# Tuning a minibinder against an acyl-CoA thioesterase

The target, an acyl-CoA thioesterase from an Actinomycetota bacterium: MYVARVALRWSDMDALGHINNSEYLRYLEQARIEFLADAAAAGVRREAGLLVARHEVDYRKPMPYRREPVEIATWVDKIGTTSFTFGHEVIADEVVHARARTVIVCIDEQSRPTPVPTSLRKHLEGFTR

The starting 63-residue binder: SRVYRAIIELEPVDGNVYKMRVRVYLFDEDGKLLSAKEKISTGPSATIHRDNGEIWTINLRGV

Structure prediction before any mutation:
Amino acid sequence: MYVARVALRWSDMDALGHINNSEYLRYLEQARIEFLADAAAAGVRREAGLLVARHEVDYRKPMPYRREPVEIATWVDKIGTTSFTFGHEVIADEVVHARARTVIVCIDEQSRPTPVPTSLRKHLEGFTR
Amino acid sequence: SRVYRAIIELEPVDGNVYKMRVRVYLFDEDGKLLSAKEKISTGPSATIHRDNGEIWTINLRGV
Repeated sequence: MYVARVALRWSDMDALGHINNSEYLRYLEQARIEFLADAAAAGVRREAGLLVARHEVDYRKPMPYRREPVEIATWVDKIGTTSFTFGHEVIADEVVHARARTVIVCIDEQSRPTPVPTSLRKHLEGFTR
Repeated sequence: SRVYRAIIELEPVDGNVYKMRVRVYLFDEDGKLLSAKEKISTGPSATIHRDNGEIWTINLRGV
């Protein structure tokens, strides 16, 4: 399991006094970017474009603003031929505020699906659940 | 507590054009569906008006 720490912004709150649910997608994106940056540092080459094809997000408990970063747990649920699926949990103070699954498609220069590159596939296999 | 579930999909159309389908569901504590909203956009952004007057703006720009 991969864990990223992501800062909130006070302006992320909606009029109801909690983090607007649409802002969670930006936190999840940040966690995926950090995951991929660490993959690159471990020697994974960027050989394909990556496109979000699908998010599924369950917003379980409203999350108040807090100054401390929240934890974004990330794992790999599935590795297909041209796609792979991240699982995510948004955690603050040991409370899971949201659970997500995000399908990423590997794409070529013409934005067509292409096989998951071998180096990326091997890296992803280390984070499967 | 009530649980929102959002499902956001990108579907390719001809060439490099994508449509984005956003579905937002609200469930009560017992799992009963209380509301469902859907928006389809031809760009990377979609806006959903919630029953409480709140507006979600969803942008898919990266990984």

The site centers on a target strand running from L50 to Y59, with helical residues N21, S22, L25, E29, R32, I33 and L36 nearby. The binder's first strand pairs with it through backbone hydrogen bonds. All structures and outcomes here are computed predictions, not measurements.

Each step is compared with the running best, initially the starting binder. Residues belong to the binder unless marked as the target's.

## 1. What does R5E+I7L+E54T do?

Predicted affinity falls sharply, and the variant cannot be placed reliably. On the first strand, R5 had formed a salt bridge with target D58, while I7 lay against target E56. Glutamate at position 5 plausibly repels those acids, though the other substitutions may contribute.

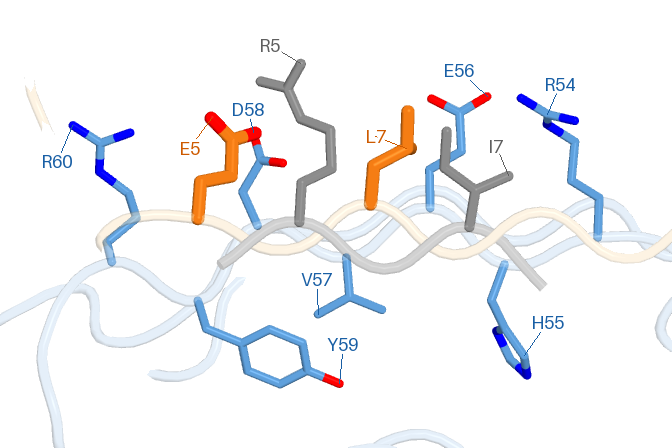
I7L and R5E near target E56 and D58, with the variant overlaid on the earlier pose (old side chains gray, new orange, target blue). The close-ups each come from a single predicted structure, whose polar contacts are dashed; the description keeps to bonds found in a majority of the models.

## 2. How does R5K+L10F+N52Q fare?

Predicted affinity is about unchanged, so the starting binder stays. K5 keeps a positive charge against target D58, though without the salt bridge. F10 retains the backbone bond to target A53 and adds contact with target V52. Loop residue Q52 has no lasting partner.

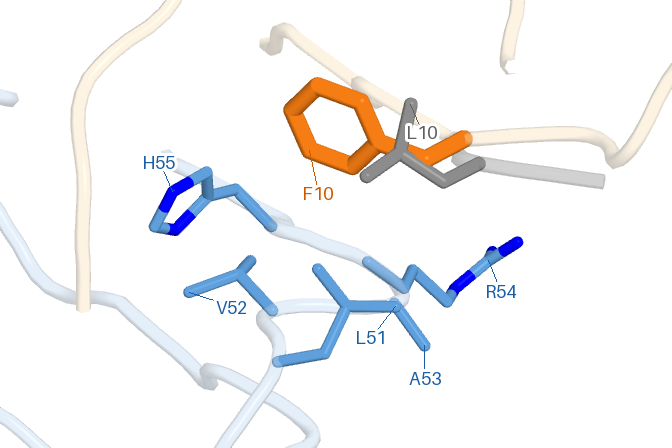
L10F beside target V52 and A53.

## 3. What follows from Y18P+E54R+L60F?

A large predicted gain makes this the running best, carrying all three forward. On the fifth strand, R54 replaces a like-charge encounter with target D14 by a salt bridge. P18 gives up tyrosine's contact with target L51, and F60 has no steady partner. Elsewhere, V3 gains contacts with target N21 and Y59, and L10 with target V52. No substitution can be credited alone.

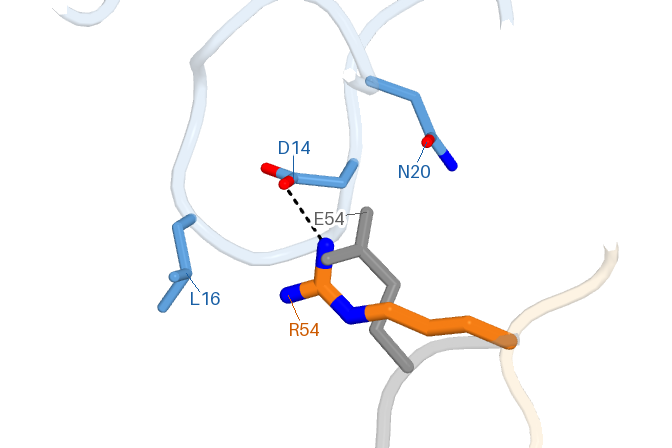
E54R near target D14, L16 and N20.

## 4. What comes of M20K+W56N+V63Y?

Predicted affinity is lower. W56, on the fifth strand, had covered target N21, S22, L25 and Y59; the smaller asparagine reaches only target S22, a likely cost. Terminal Y63 keeps valine's hydrophobic partners, but its backbone bond moves from target R32 to target L50. K20 loses methionine's faint contacts.

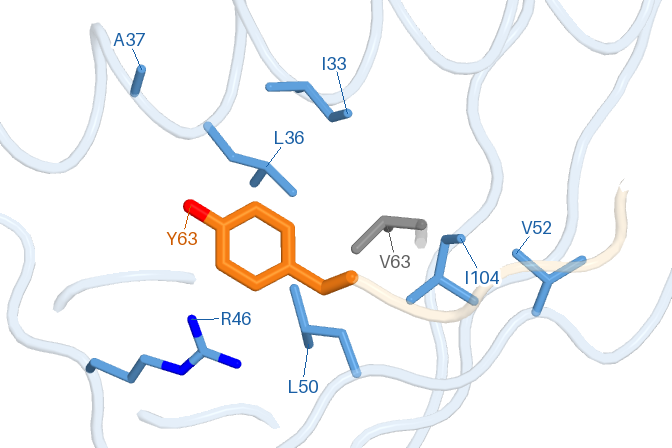
V63Y among target I33, L36 and L50.

## 5. Where does L10A+G15A+N59H lead?

It brings a predicted loss. Alanine preserves the strand pairing at position 10 but is too short to rest against target V52. H59 still touches target E29 without asparagine's hydrogen bond, and loop residue A15 only grazes target Q110. Either lost interaction could matter.

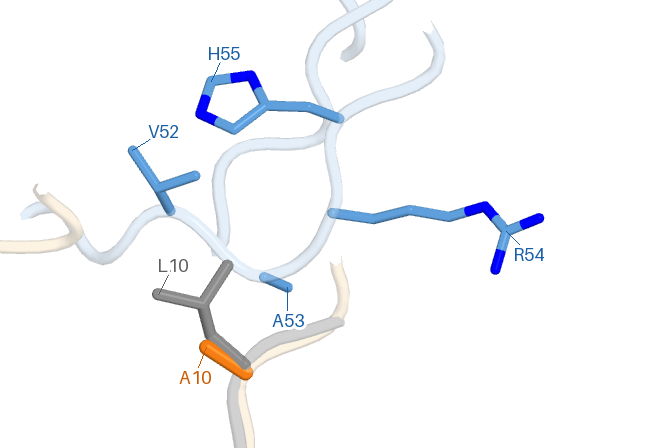
L10A beside target V52 and A53.

## 6. What happens with V3A+A6S+I55L?

Predicted affinity falls. A3 loses valine's contact with target Y59. S6 hydrogen-bonds to that tyrosine, but W56 no longer touches it, suggesting that a polar bond poorly replaces hydrophobic cover there. L55 keeps the backbone bond to target S22.

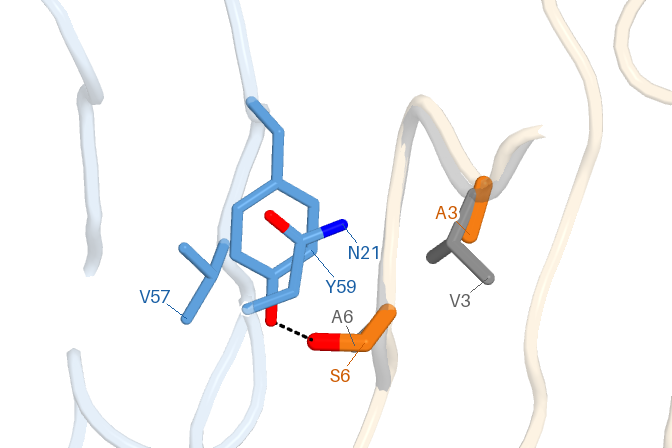
A6S and V3A around target N21, V57 and Y59.

## 7. How does V3S+N59H+V63K compare?

Its predicted affinity is lower. S3 adds a hydrogen bond to target N21 but leaves target Y59, and H59 again lacks the bond to target E29. K63 largely abandons target L36 and L50, a greasy patch that probably suits a charged side chain poorly.

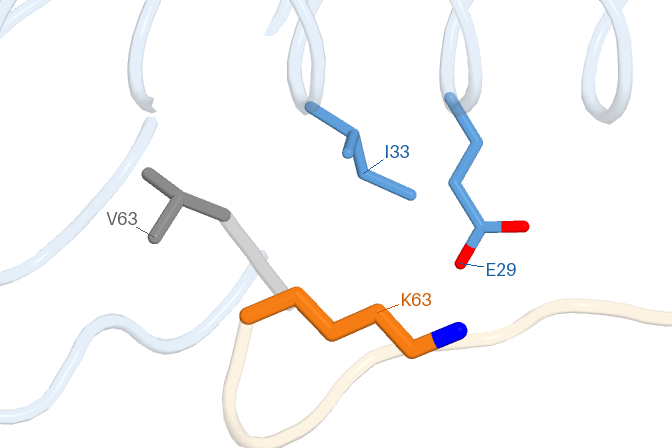
V63K near target E29 and I33, with the old binder overlaid on the new pose.

## 8. What does L10M+W56M+G62K change?

The result is a predicted loss. M10 keeps leucine's contacts and extends to target R54, while loop residue K62 reaches target I107. M56, like asparagine earlier, retains only target S22. This repetition suggests that tryptophan's broad ring matters more than hydrophobicity alone.

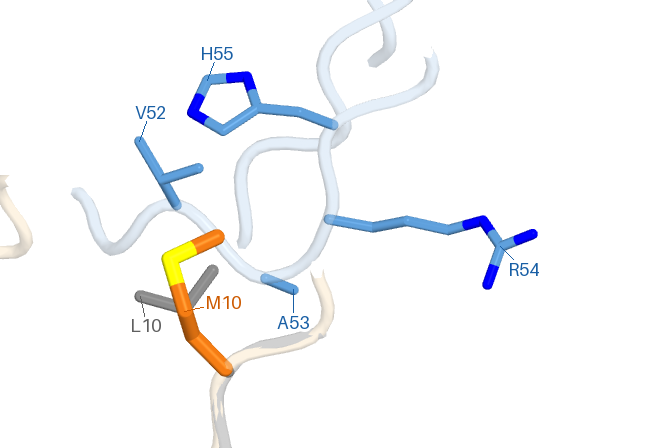
L10M alongside target V52, A53 and R54.

## 9. What is the effect of G15E+N59S+V63I?

Predicted affinity falls. S59 preserves the hydrogen bond to target E29 but makes less contact, and E15 stays peripheral. Although hydrophobic, I63 leaves target L36 and L50 for target R46 and loses the backbone bond to target R32, so fit may matter too.

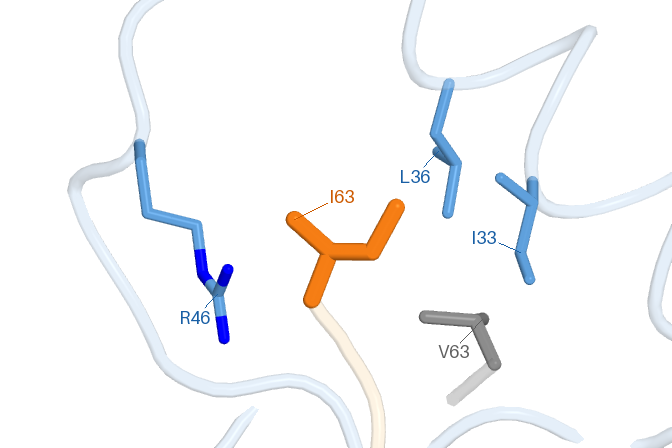
V63I near target I33, L36 and R46, with the old binder overlaid on the new pose.

## 10. How does Y4D+R5Q+A6H turn out?

There is a large predicted loss, with no dependable binding arrangement. Y4 and A6 had paired with the backbone of target Y59 and V57. Glutamine cannot replace R5's salt bridge, and histidine may crowd alanine's place, together perhaps unseating the strand.

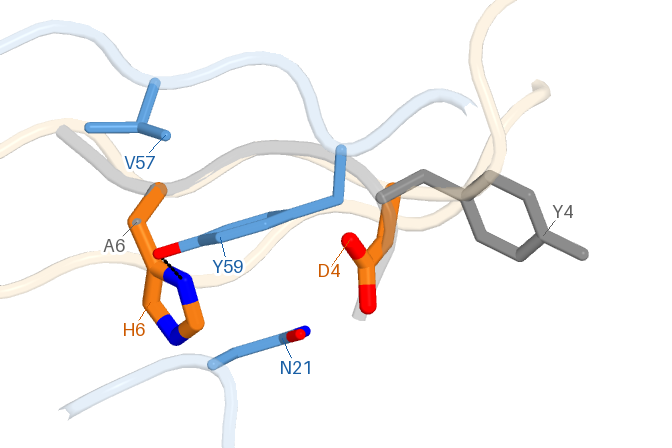
A6H and Y4D near target N21, V57 and Y59.

## 11. What results from Y4M+I8L+E9N?

Predicted affinity is lower, although M4 and L8 maintain the strand pairing and L8 still touches target H55. N9 reduces the salt bridge with target R54 to a hydrogen bond, and W56 loses target Y59. The missing charge is a plausible cause.

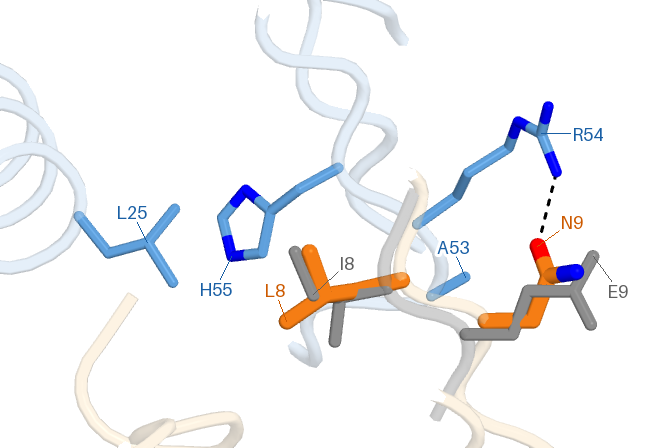
I8L and E9N near target L25, R54 and H55.

## 12. What does E9H+G15A+I55Q bring?

It gives a predicted loss. H9 also trades the salt bridge with target R54 for a hydrogen bond, supporting a preference for an acid here. Q55 keeps its backbone bond and A15 stays peripheral, but the binder's own R54 loses its bridge to target D14.

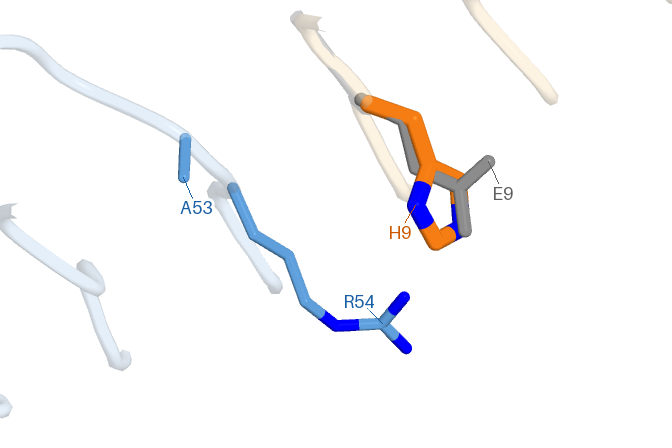
E9H beside target A53 and R54.

## 13. How does V3A+R5H+A6V perform?

Predicted affinity falls steeply. H5 hydrogen-bonds to target V57 and D58 but forms no salt bridge. V6 gains contact with target Y59, while A3 nearly loses it and drops its bond to target N21. Again, a large loss accompanies removing position 5's positive charge, though other changes confound it.

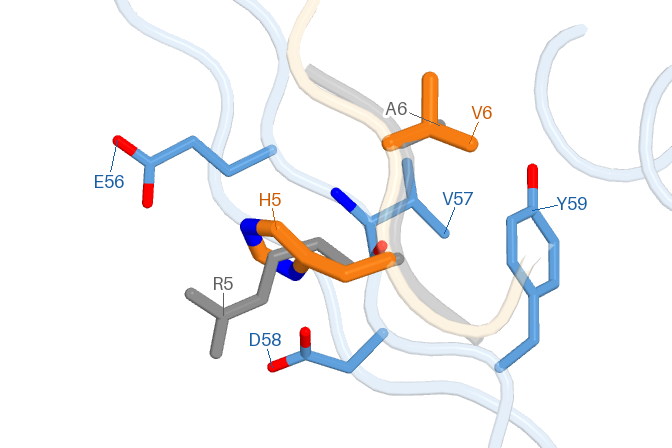
A6V and R5H along target E56 to Y59.

## 14. What happens under R5F+A6D+E9L?

Predicted affinity is far lower, and the pose becomes uncertain. Nonpolar residues cannot make the salt bridges to target D58 and R54. Aspartate also puts a charge where alanine sat by target V57, probably an unfavorable setting.

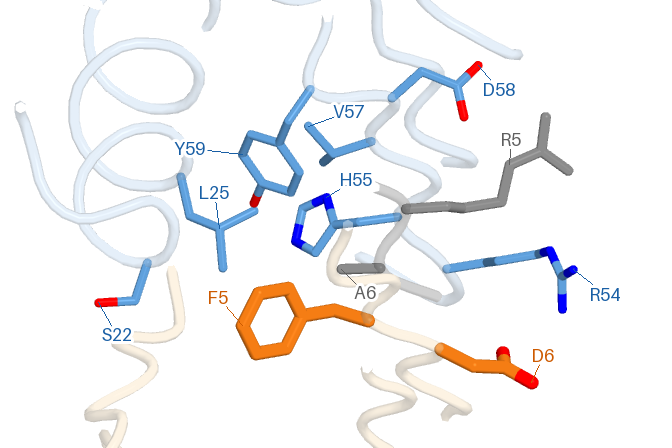
R5F and A6D near target V57, D58 and Y59, with the variant overlaid on the earlier pose.

## 15. Where does K32R+I40V+R54E lead?

Predicted affinity rises, and all three enter the running best. Neither loop residue 32 nor strand residue 40 steadily contacts the target. Restoring E54 removes the bridge to target D14 and leaves only a brush with target N20, while R2 gains a hydrogen bond to target R60's backbone. These contacts do not clearly explain the gain, but the bridge appears dispensable, casting doubt on its role in step 3.

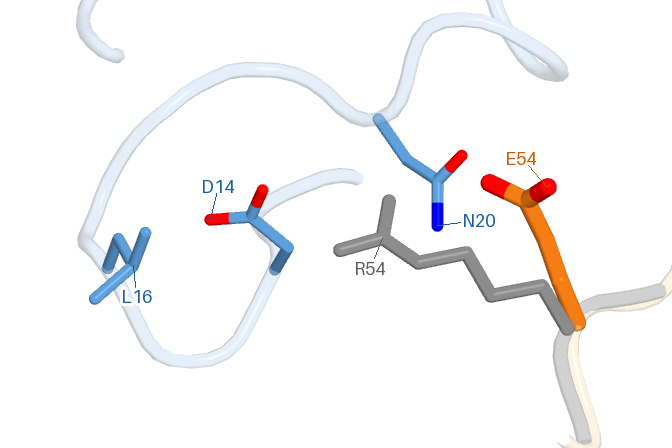
R54E near target D14, L16 and N20.

## 16. What comes of K39E+S41V+S45F?

A predicted loss follows. These third- and fourth-strand positions have no lasting target contact before or after. R2's bond to target R60 disappears, so the effect may be indirect, through the binder's shape or charge.

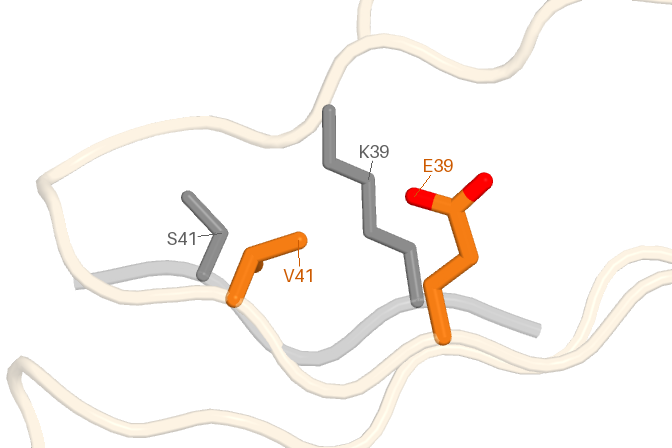
K39E and S41V, with no target residue close enough to draw.

## 17. How does K39E+A46V+R50M fare?

Predicted affinity holds about level, and the running best stays. These strand positions also lack target partners. E54 gains a hydrogen bond to target N21 as V3 loses one, R5 loses its bridge to target E56, and W56 leaves target Y59. The shifts may roughly offset one another.

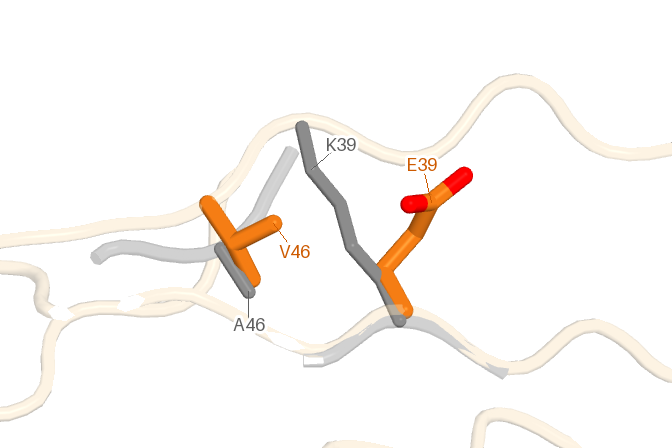
K39E and A46V, with no target residue close enough to draw.

## What the predictions favor

The best design comes from step 15, with a confidently modelled interface and far higher predicted affinity than the start. It carries Y18P, K32R, I40V and L60F, with position 54 back to glutamate.

Its sequence: SRVYRAIIELEPVDGNVPKMRVRVYLFDEDGRLLSAKEKVSTGPSATIHRDNGEIWTINFRGV

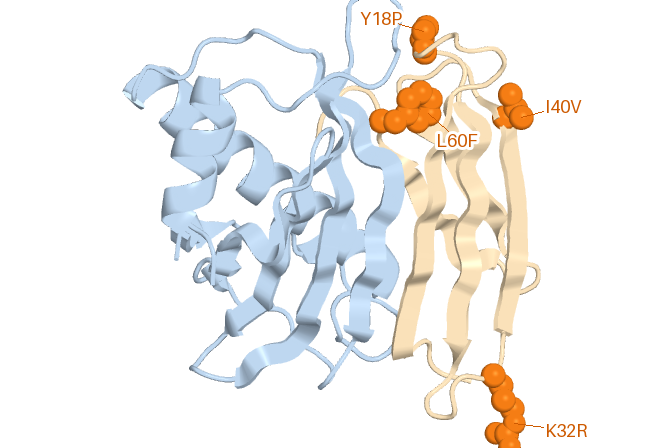
The final complex, with the target pale blue, the binder pale orange and side chains differing from the start as orange spheres.

Because substitutions come in groups, individual preferences remain inferences. The predictions favor a strand whose positions 4, 6, 8 and 10 pair with the backbone of target Y59, V57, H55 and A53. Along it, they favor a positive residue at 5 facing target E56 and D58, a small alanine at 6, an acid at 9 facing target R54, and substantial hydrophobic side chains at 8 and 10.

Around that strand, they favor V3 against target Y59, W56's broad ring over target N21, S22, L25 and Y59, N59 bonding to target E29, and a compact valine at 63 against target I33, L36 and L50.

They disfavor removing the charges at 5 or 9, putting bulk or charge at 6, shrinking W56 and enlarging V63. An extra salt bridge or hydrogen bond does not guarantee a predicted gain, and even positions away from the target can shift the outcome.